The target is a bacterial polymerase nucleotidyl transferase domain-containing protein.

Target sequence: MRRALAGNLRDRLFRHRDEVRRIVVEYHAADPRVFGSVARDEATESSDVDLLVDFTPEAGLLDEIGLRLALADLLHADVDVVASDTLRGDLRDRILREAVPV

Starting nanobody, numbered sequentially along its chain: EVQLVESGGGLVQPGRSLTLSCAASGFTVSTNDVGWYRQAPGKQRELVAAIVRGIPNYADSVKGRFTISRDNAKNSIYLQMNSLRPEDTALYYCAKIELGPGSVGGGPAKAYWGQGTQVTVSS

Computed backbone of the complex, before any changes:
Amino acid sequence: MRRALAGNLRDRLFRHRDEVRRIVVEYHAADPRVFGSVARDEATESSDVDLLVDFTPEAGLLDEIGLRLALADLLHADVDVVASDTLRGDLRDRILREAVPV
Amino acid sequence: EVQLVESGGGLVQPGRSLTLSCAASGFTVSTNDVGWYRQAPGKQRELVAAIVRGIPNYADSVKGRFTISRDNAKNSIYLQMNSLRPEDTALYYCAKIELGPGSVGGGPAKAYWGQGTQVTVSS
């Protein structure tokens, strides 16, 4: 019951995985992985989708913003995008441990 | 309520110039992130120019040809498009861009859009 009321944000993400992967490439990024509440299957209707990606050297600020906006439009949810090379220390270890490939 | 009304589109020949305008209400252009998107038939909406924290940024496909600017007194946003090409043909949208607080990343992004103005570049 509770999962059905939450709208199954995790299920929505993975139903669209081919389009997510295509959009990620179009914005000069690769290897999308989800972490946070969606990865832990604890997401609510108001949860963000937290996505971890590898940006290529060609990526700029407009790619970072544009990827968030394109994925938010696709998924009908707030999407945050984190570059994997910005993570450090214990936070990096925790996120990589829980991250699930999209 | 945020409203954005684009104008200035039209049919132009390749190599010509066009200026798009956007009248904004419900927010102050000078203190917000703003941008221009375009969407060509069959393609995704593409952010082509934005002013983020006061600094203009451009997509590679338009760099050197397009200039984003704003007029704070008129609360308006502009896109000067020079050396237009057929691949610039698209519906152009003005946008208010919001970057939310993020715990790890830069935060989620949201955009508020106008109805768009059509630019067609054809012989």
């Amino acid at each position: 019951m509770r999962r059905a009321l939450a709208g199954n944000l995790r299920d929505r993400l993975f139903r669209h995985r081919d389009e997510v992967r295509r959009i990620v490439v179009e914005y000069h990024a690769a290897d999308p992985r989800v972490f946070g509440s969606v990865a832990r299957d604890e997401a609510t209707e108001s949860s963000d989708v937290d996505l971890l990606v590898d940006f290529t050297p060609e990526a700029g600020l407009l790619d970072e913003i544009g990827l968030r906006l394109a994925l938010a439009d696709l998924l009908h949810a707030d999407v945050d995008v984190v570059a994997s090379d910005t993570l450090r220390g214990d936070l990096r270890d925790r996120i990589l441990r829980e991250a699930v490939p999209v | 309520e945020v409203q954005l009304v684009e104008s200035g589109g039209g049919l132009v020949q390749p190599g010509r110039s066009l200026t798009l305008s956007c009248a904004a209400s419900g927010f102050t252009v000078s203190t917000n992130d703003v941008g221009w998107y375009r969407q060509a038939p069959g393609k995704q909406r593409e952010l082509v120019a934005a002013i983020v924290r006061g600094i203009p940024n451009y997509a590679d496909s338009v760099k050197g040809r397009f200039t984003i600017s704003r007029d704070n007194a008129k609360n308006s946003i502009y896109l000067q498009m020079n050396s237009l090409r057929p691949e610039d043909t698209a519906l152009y949208y003005c946008a208010k861009i919001e970057l939310g607080p993020g715990s790890v990343g830069g935060g989620p992004a949201k955009a508020y859009w106008g109805q768009g103005t059509q630019v067609t570049v054809s012989s």

All structures and binding effects are computational predictions, not experimental measurements.

The first trial mutates the binder's Gly54 to Asn, Gly107 to Tyr and Pro108 to Ser, and the result is predicted to outperform the starting design. In CDR3, Tyr107 keeps glycine's backbone hydrogen bonds to target Arg68 and Asp80, while adding packing against Arg68, a hydrogen bond to Glu64 and a backbone pairing with Val81. Ser108 gives up proline's close fit against target Asp78, Val79 and Asp80, and Asn54 in CDR2 makes no lasting contact. Elsewhere, binder Leu99 now meets target Ile65, and binder Ser103 bonds to target Asp80. No single mutation can take the credit, and all three pass into the parent, the best design so far.

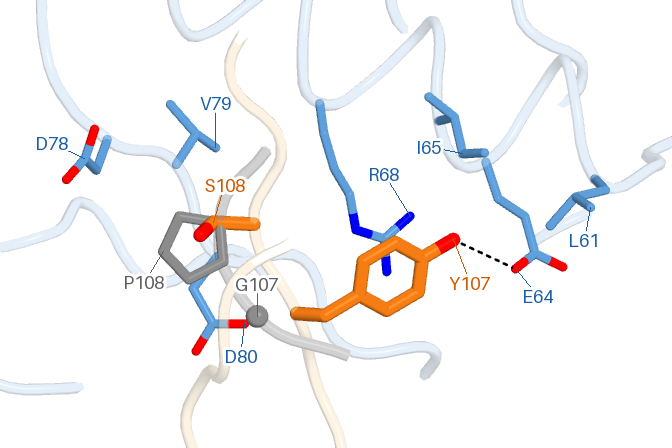
Gly107 to Tyr and Pro108 to Ser near target Glu64, Arg68 and Asp80, with old side chains gray, new ones orange and target residues blue. The close-ups each come from a single predicted structure, whose polar contacts are dashed; only those that persist from model to model count as bonds in the text.

Once Ile97 is mutated to Leu in CDR3, the predicted interaction is severely undermined. The side chain merely trades a faint contact with target Ile65 for one with Leu69, but binder Tyr107 loses its bonds to target Glu64, Asp80 and Val81. Isoleucine's branching may support the loop's shape, and it stays.

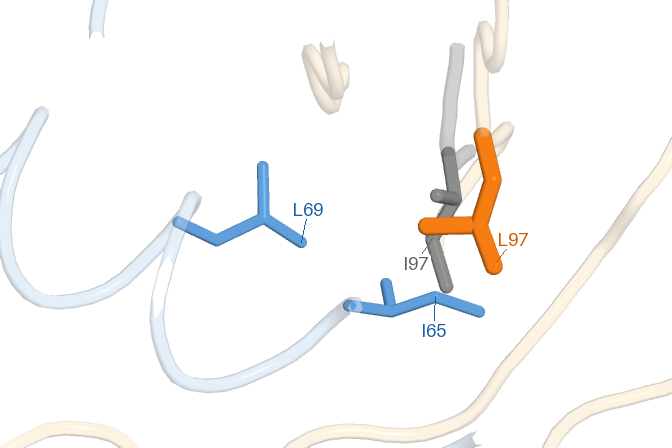
Ile97 to Leu beside target Ile65 and Leu69.

Mutating Ser108 to Ala is estimated to diminish binding. Both residues only graze target Arg68 and Val79, and alanine loses a light contact with Asp80. Farther off, binder Asn57 leaves target Leu61 while binder Asp60 gains a bond to target His28. These mixed changes give no clear explanation, and serine is kept.

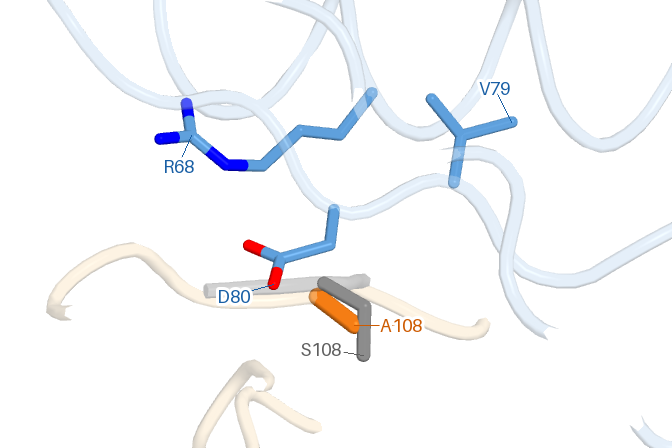
Ser108 to Ala beside target Arg68, Val79 and Asp80.

Weaker binding is computed for Tyr107 to Phe, Ser108 to Lys and Ala109 to Ser together. Phe107 rests against target Glu64, Ile65 and Arg68 but has no hydroxyl to offer Glu64, and the Val81 pairing disappears. Lys108 gains a salt bridge to target Asp48, while Ser109 keeps alanine's contacts with target Arg68 and Leu69. The missing hydroxyl is a plausible but unisolated cause, and the set is dropped.

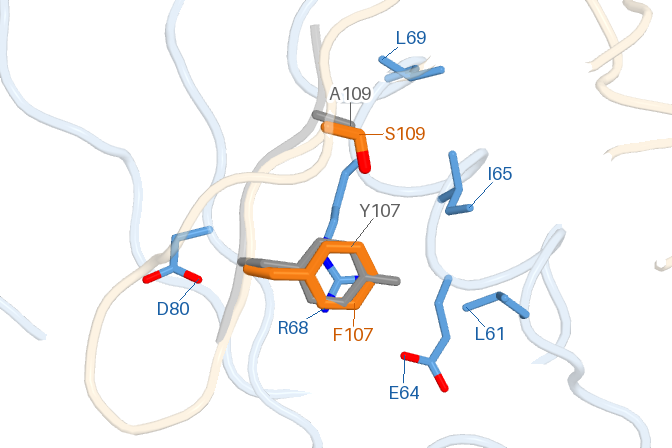
Tyr107 to Phe and Ala109 to Ser near target Glu64, Ile65, Arg68 and Leu69.

For Gly102 to Ser in CDR3, predicted binding is essentially unchanged. Glycine's faint contact with target Asp80 goes, as does the backbone bond from binder Ser103 to that residue, suggesting that neither contributes much. The parent stands.

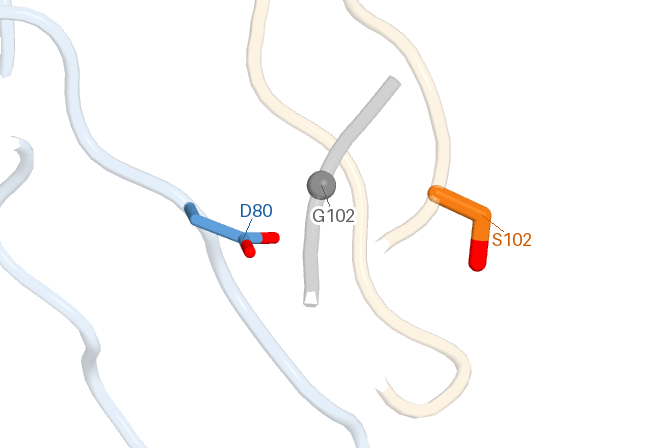
Gly102 to Ser near target Asp80.

With Tyr107 mutated to Lys, the design is predicted to underperform the parent by a wide margin. Lysine preserves the backbone bonds and lies against target Arg68, but despite its positive charge it does not bond to Glu64. A flexible chain seems a poor substitute for a rigid ring that positions a hydroxyl, so tyrosine remains.

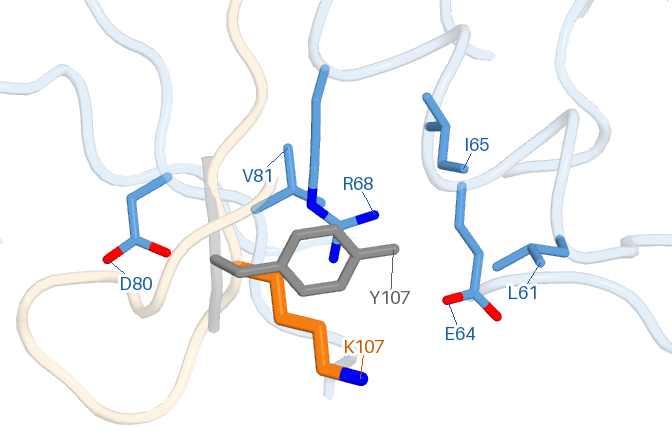
Tyr107 to Lys among target Glu64, Arg68, Asp80 and Val81.

Once Ser103 to Gly and Tyr107 to Gly are combined, the modelled interaction is undermined. Position 103 loses its hydrogen bonds to target Asp50 and Asp80, and position 107 retains only its backbone bonds to target Arg68 and Asp80. Either loss, or a more flexible loop, could be responsible, and neither mutation is kept.

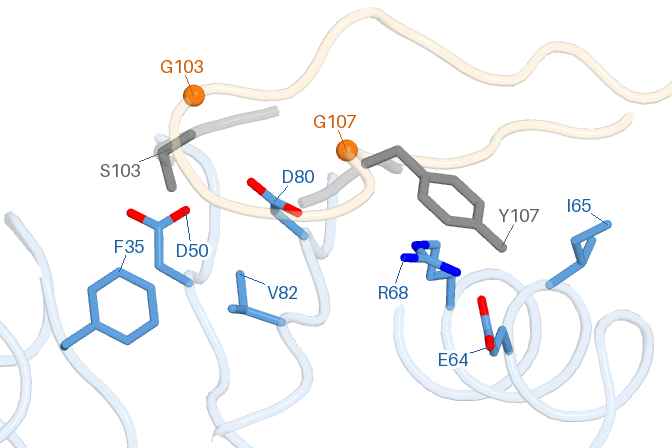
Ser103 to Gly and Tyr107 to Gly near target Asp50, Glu64, Arg68 and Asp80.

The combination of Ser103 to Gly, Val104 to Ser and Tyr107 to Gly is estimated to reduce binding. Ser104 stays against target Phe35 but exchanges valine's hydrophobic contacts with Val82, Leu91 and Ile95 for bonds to Asp50 and Asp80. The glycines hold on through their backbones alone. The new polar contacts apparently cannot offset the lost side chains, and the parent is unchanged.

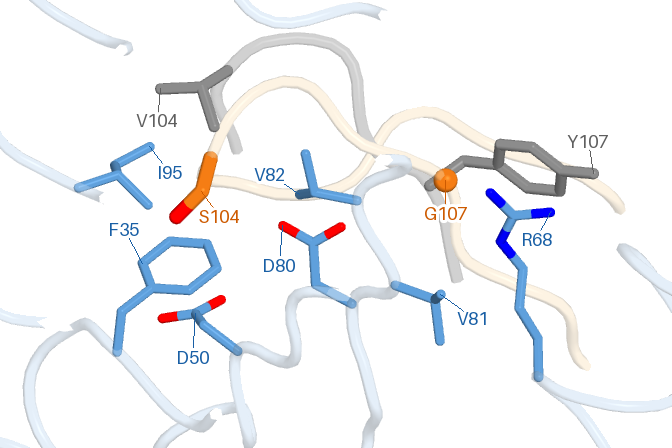
Val104 to Ser and Tyr107 to Gly near target Phe35, Asp50, Arg68 and Asp80.

Computed binding is weaker for Tyr107 to Asp. Backbone bonds to target Arg68 and Val81 survive, but the Arg68 packing and the bonds to Glu64 and Asp80 do not. A short acidic side chain probably sits poorly near these carboxylates, and it is discarded.

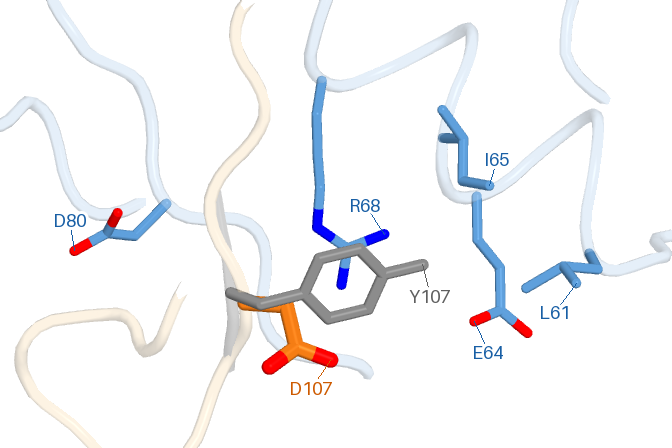
Tyr107 to Asp near target Glu64, Arg68 and Asp80.

For Asn57 to Asp with Gly102 to His, predicted binding is greatly weakened relative to the parent. In CDR2, Asp57 keeps contact with target Leu62 but loses Leu61. His102 bonds to target Asp80, while binder Ser103 and Tyr107 lose their bonds to it. A charge beside the leucines and competition for Asp80 are both possible causes, and both mutations are dropped.

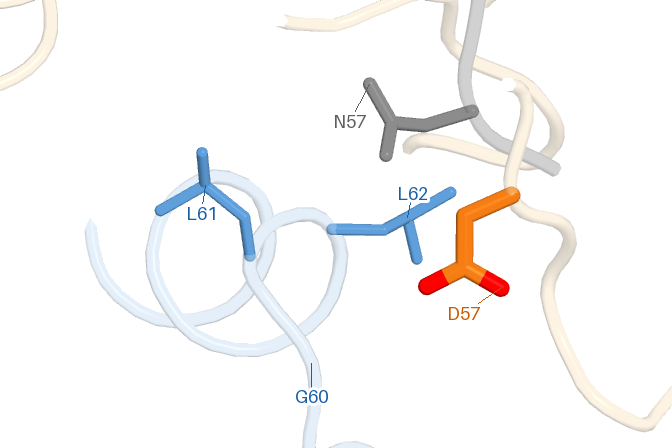
Asn57 to Asp beside target Gly60, Leu61 and Leu62.

Gly102 to Lys yields a design predicted to outperform the parent. Where glycine only brushes target Asp80, lysine lies along it and forms a salt bridge with Asp48. Complementing this acidic patch appears to outweigh the loss of binder Ser103's bonds to target Asp80. Lys102 joins the parent.

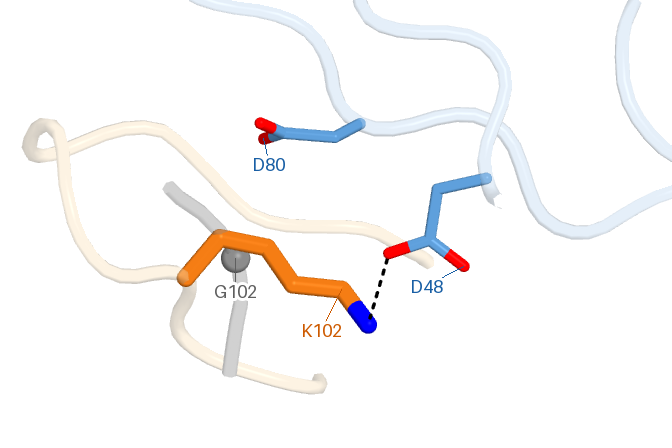
Gly102 to Lys beside target Asp48 and Asp80.

Once Ser108 to Asp and Lys110 to Pro are introduced, the predicted interaction is badly undermined. The original residues touch the target only lightly, and the variant cannot be placed reliably, so its contacts are unknown. Repulsion near target Asp80 or a backbone constrained by proline might contribute. Neither mutation goes forward.

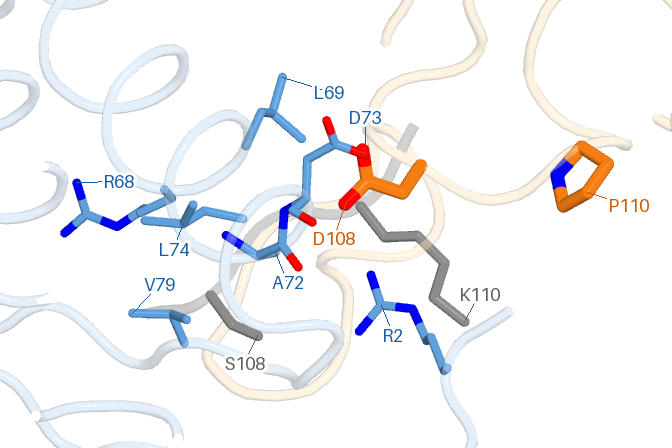
Ser108 to Asp and Lys110 to Pro, laid onto the parent's pose near target Arg68, Leu69 and Val79.

Mutating Gly100 to Ser in CDR3 is estimated to boost binding. Neither residue makes a persistent contact with the target, so the interface does not explain the gain, although replacing glycine may steady the loop. Ser100 is carried forward.

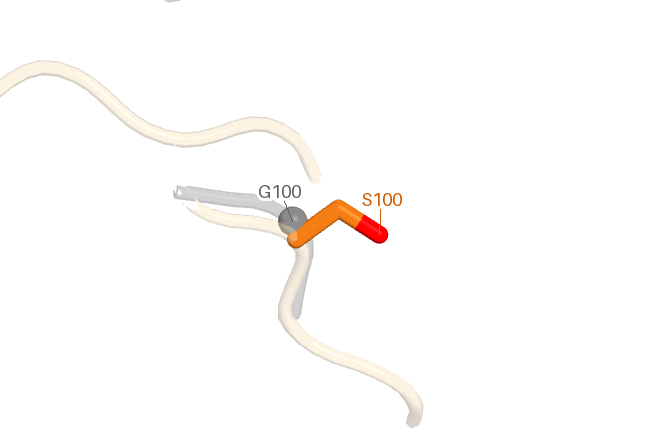
Gly100 to Ser, with no target residue close enough to draw.

Much weaker binding is computed for Tyr107 to Gln. Like lysine, glutamine retains the backbone bonds and the packing with target Arg68 but misses Glu64. Every replacement so far lacks that bond, which suggests it matters, though the contacts do not explain why these two fare worse than aspartate. Tyrosine stays.

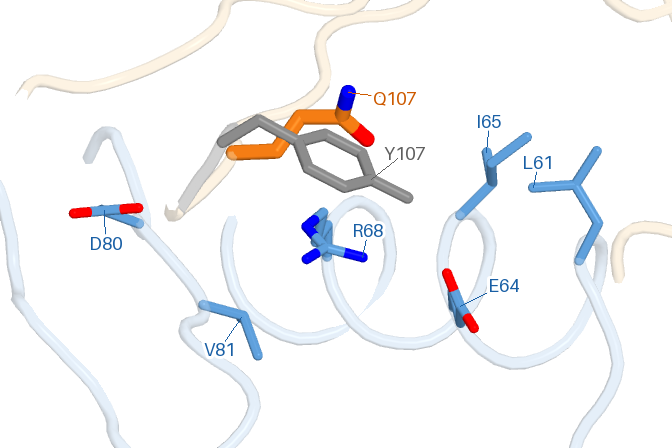
Tyr107 to Gln among target Glu64, Arg68, Asp80 and Val81.

For Arg53 to Asp with Val104 to Ser, predicted binding improves on the parent. Position 53 in CDR2 has no stable target contact either way. Ser104 gives up target Leu91 and Ile95, keeps Phe35 and hydrogen-bonds to Asp80. Meanwhile, target Asp78 gains a salt bridge from binder Lys102 and a hydrogen bond from binder Ser108. The loop may fit the acidic patch better, but the mutations' contributions cannot be separated. Both enter the parent.

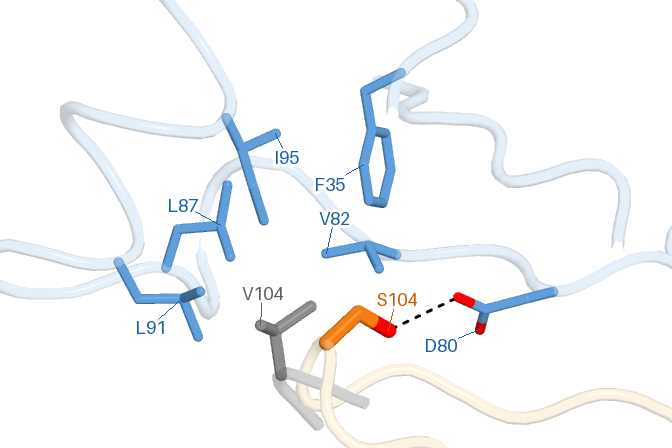
Val104 to Ser near target Phe35, Asp80, Leu91 and Ile95.

With Gly106 mutated to Lys, the design is expected to fall far short of the parent. Glycine skims target Asp80, Val81 and Val82, whereas lysine presses against Phe35, Asp80 and Val82 and forms a salt bridge with Asp50. However, binder Ser104 loses its contacts, and binder Lys102 loses target Asp78. The added bulk probably displaces its neighbors, so glycine is retained.

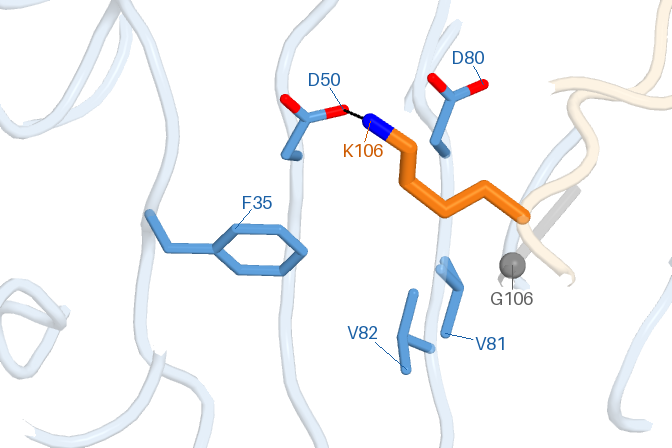
Gly106 to Lys among target Phe35, Asp50, Asp80 and Val82.

Once Ala50 is mutated to Gly in the binder's CDR2, the modelled interaction is roughly preserved. Either residue makes only glancing contact with target Leu62, so the methyl group seems to add little. The parent keeps alanine.

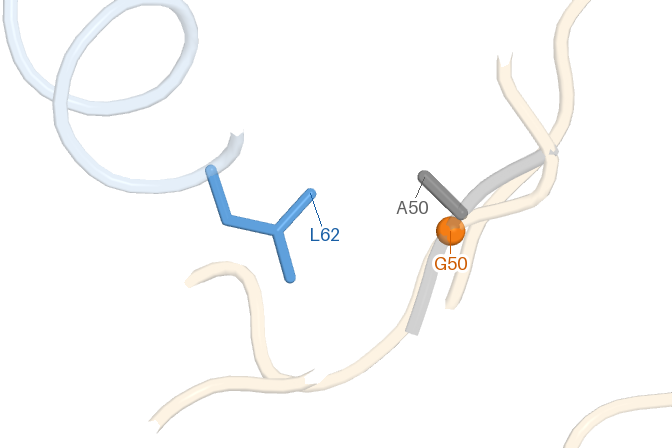
Ala50 to Gly beside target Leu62.

Mutating Ser108 to Pro is estimated to diminish binding sharply. Restoring the starting residue replaces the hydrogen bond to target Asp78 with scattered light contacts. Binder Lys102 also slips off target Asp80, and binder Ser104 loses target Phe35 and Asp80. Proline lacks a hydroxyl and may distort the loop, so serine stays.

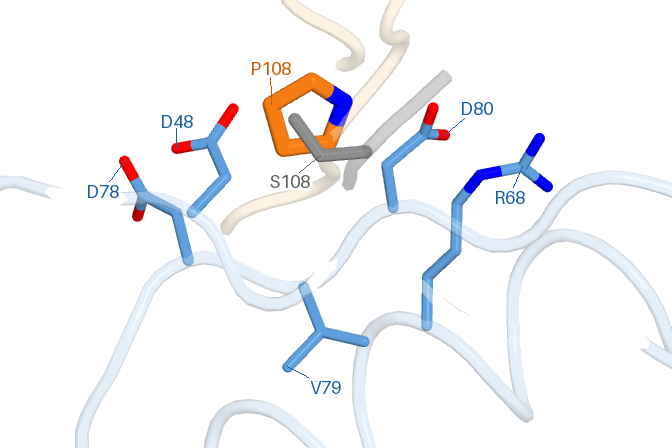
Ser108 to Pro near target Asp48, Arg68, Asp78 and Asp80.

The best design overall carries Arg53 to Asp, Gly54 to Asn, Gly100 to Ser, Gly102 to Lys, Val104 to Ser, Gly107 to Tyr and Pro108 to Ser. It is predicted to bind far better than the start, with a confidently modelled interface.

Final sequence: EVQLVESGGGLVQPGRSLTLSCAASGFTVSTNDVGWYRQAPGKQRELVAAIVDNIPNYADSVKGRFTISRDNAKNSIYLQMNSLRPEDTALYYCAKIELSPKSSGGYSAKAYWGQGTQVTVSS

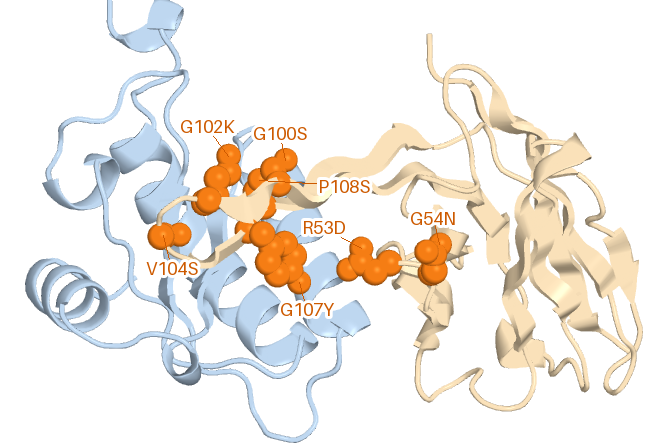
The final complex, with the target pale blue, the binder pale orange and side chains that differ from the start as orange spheres.

The predictions favor a binder whose CDR3 centers on Tyr107, with its ring against target Arg68, its hydroxyl at Glu64 and its backbone bonded to Arg68, Asp80 and Val81. The target's acidic Asp48, Asp78 and Asp80 suit a long positive side chain at binder position 102 and small hydroxyl-bearing ones at 108 and possibly 104. The target's helical Leu61, Leu62, Ile65 and Leu69 are covered by the binder's mostly hydrophobic Tyr37, Leu47, Val52, Asn57, Leu99, Ala109 and Ala111. Binder Ile97 and Ser100 are also preferred, perhaps for loop shape.

The predictions argue against replacing Tyr107, adding bulk at 106 or restoring proline at 108, and less certainly against aspartate at 57 or 108, each tried only in combination. A new salt bridge is not enough if it comes at the cost of the loop's fit.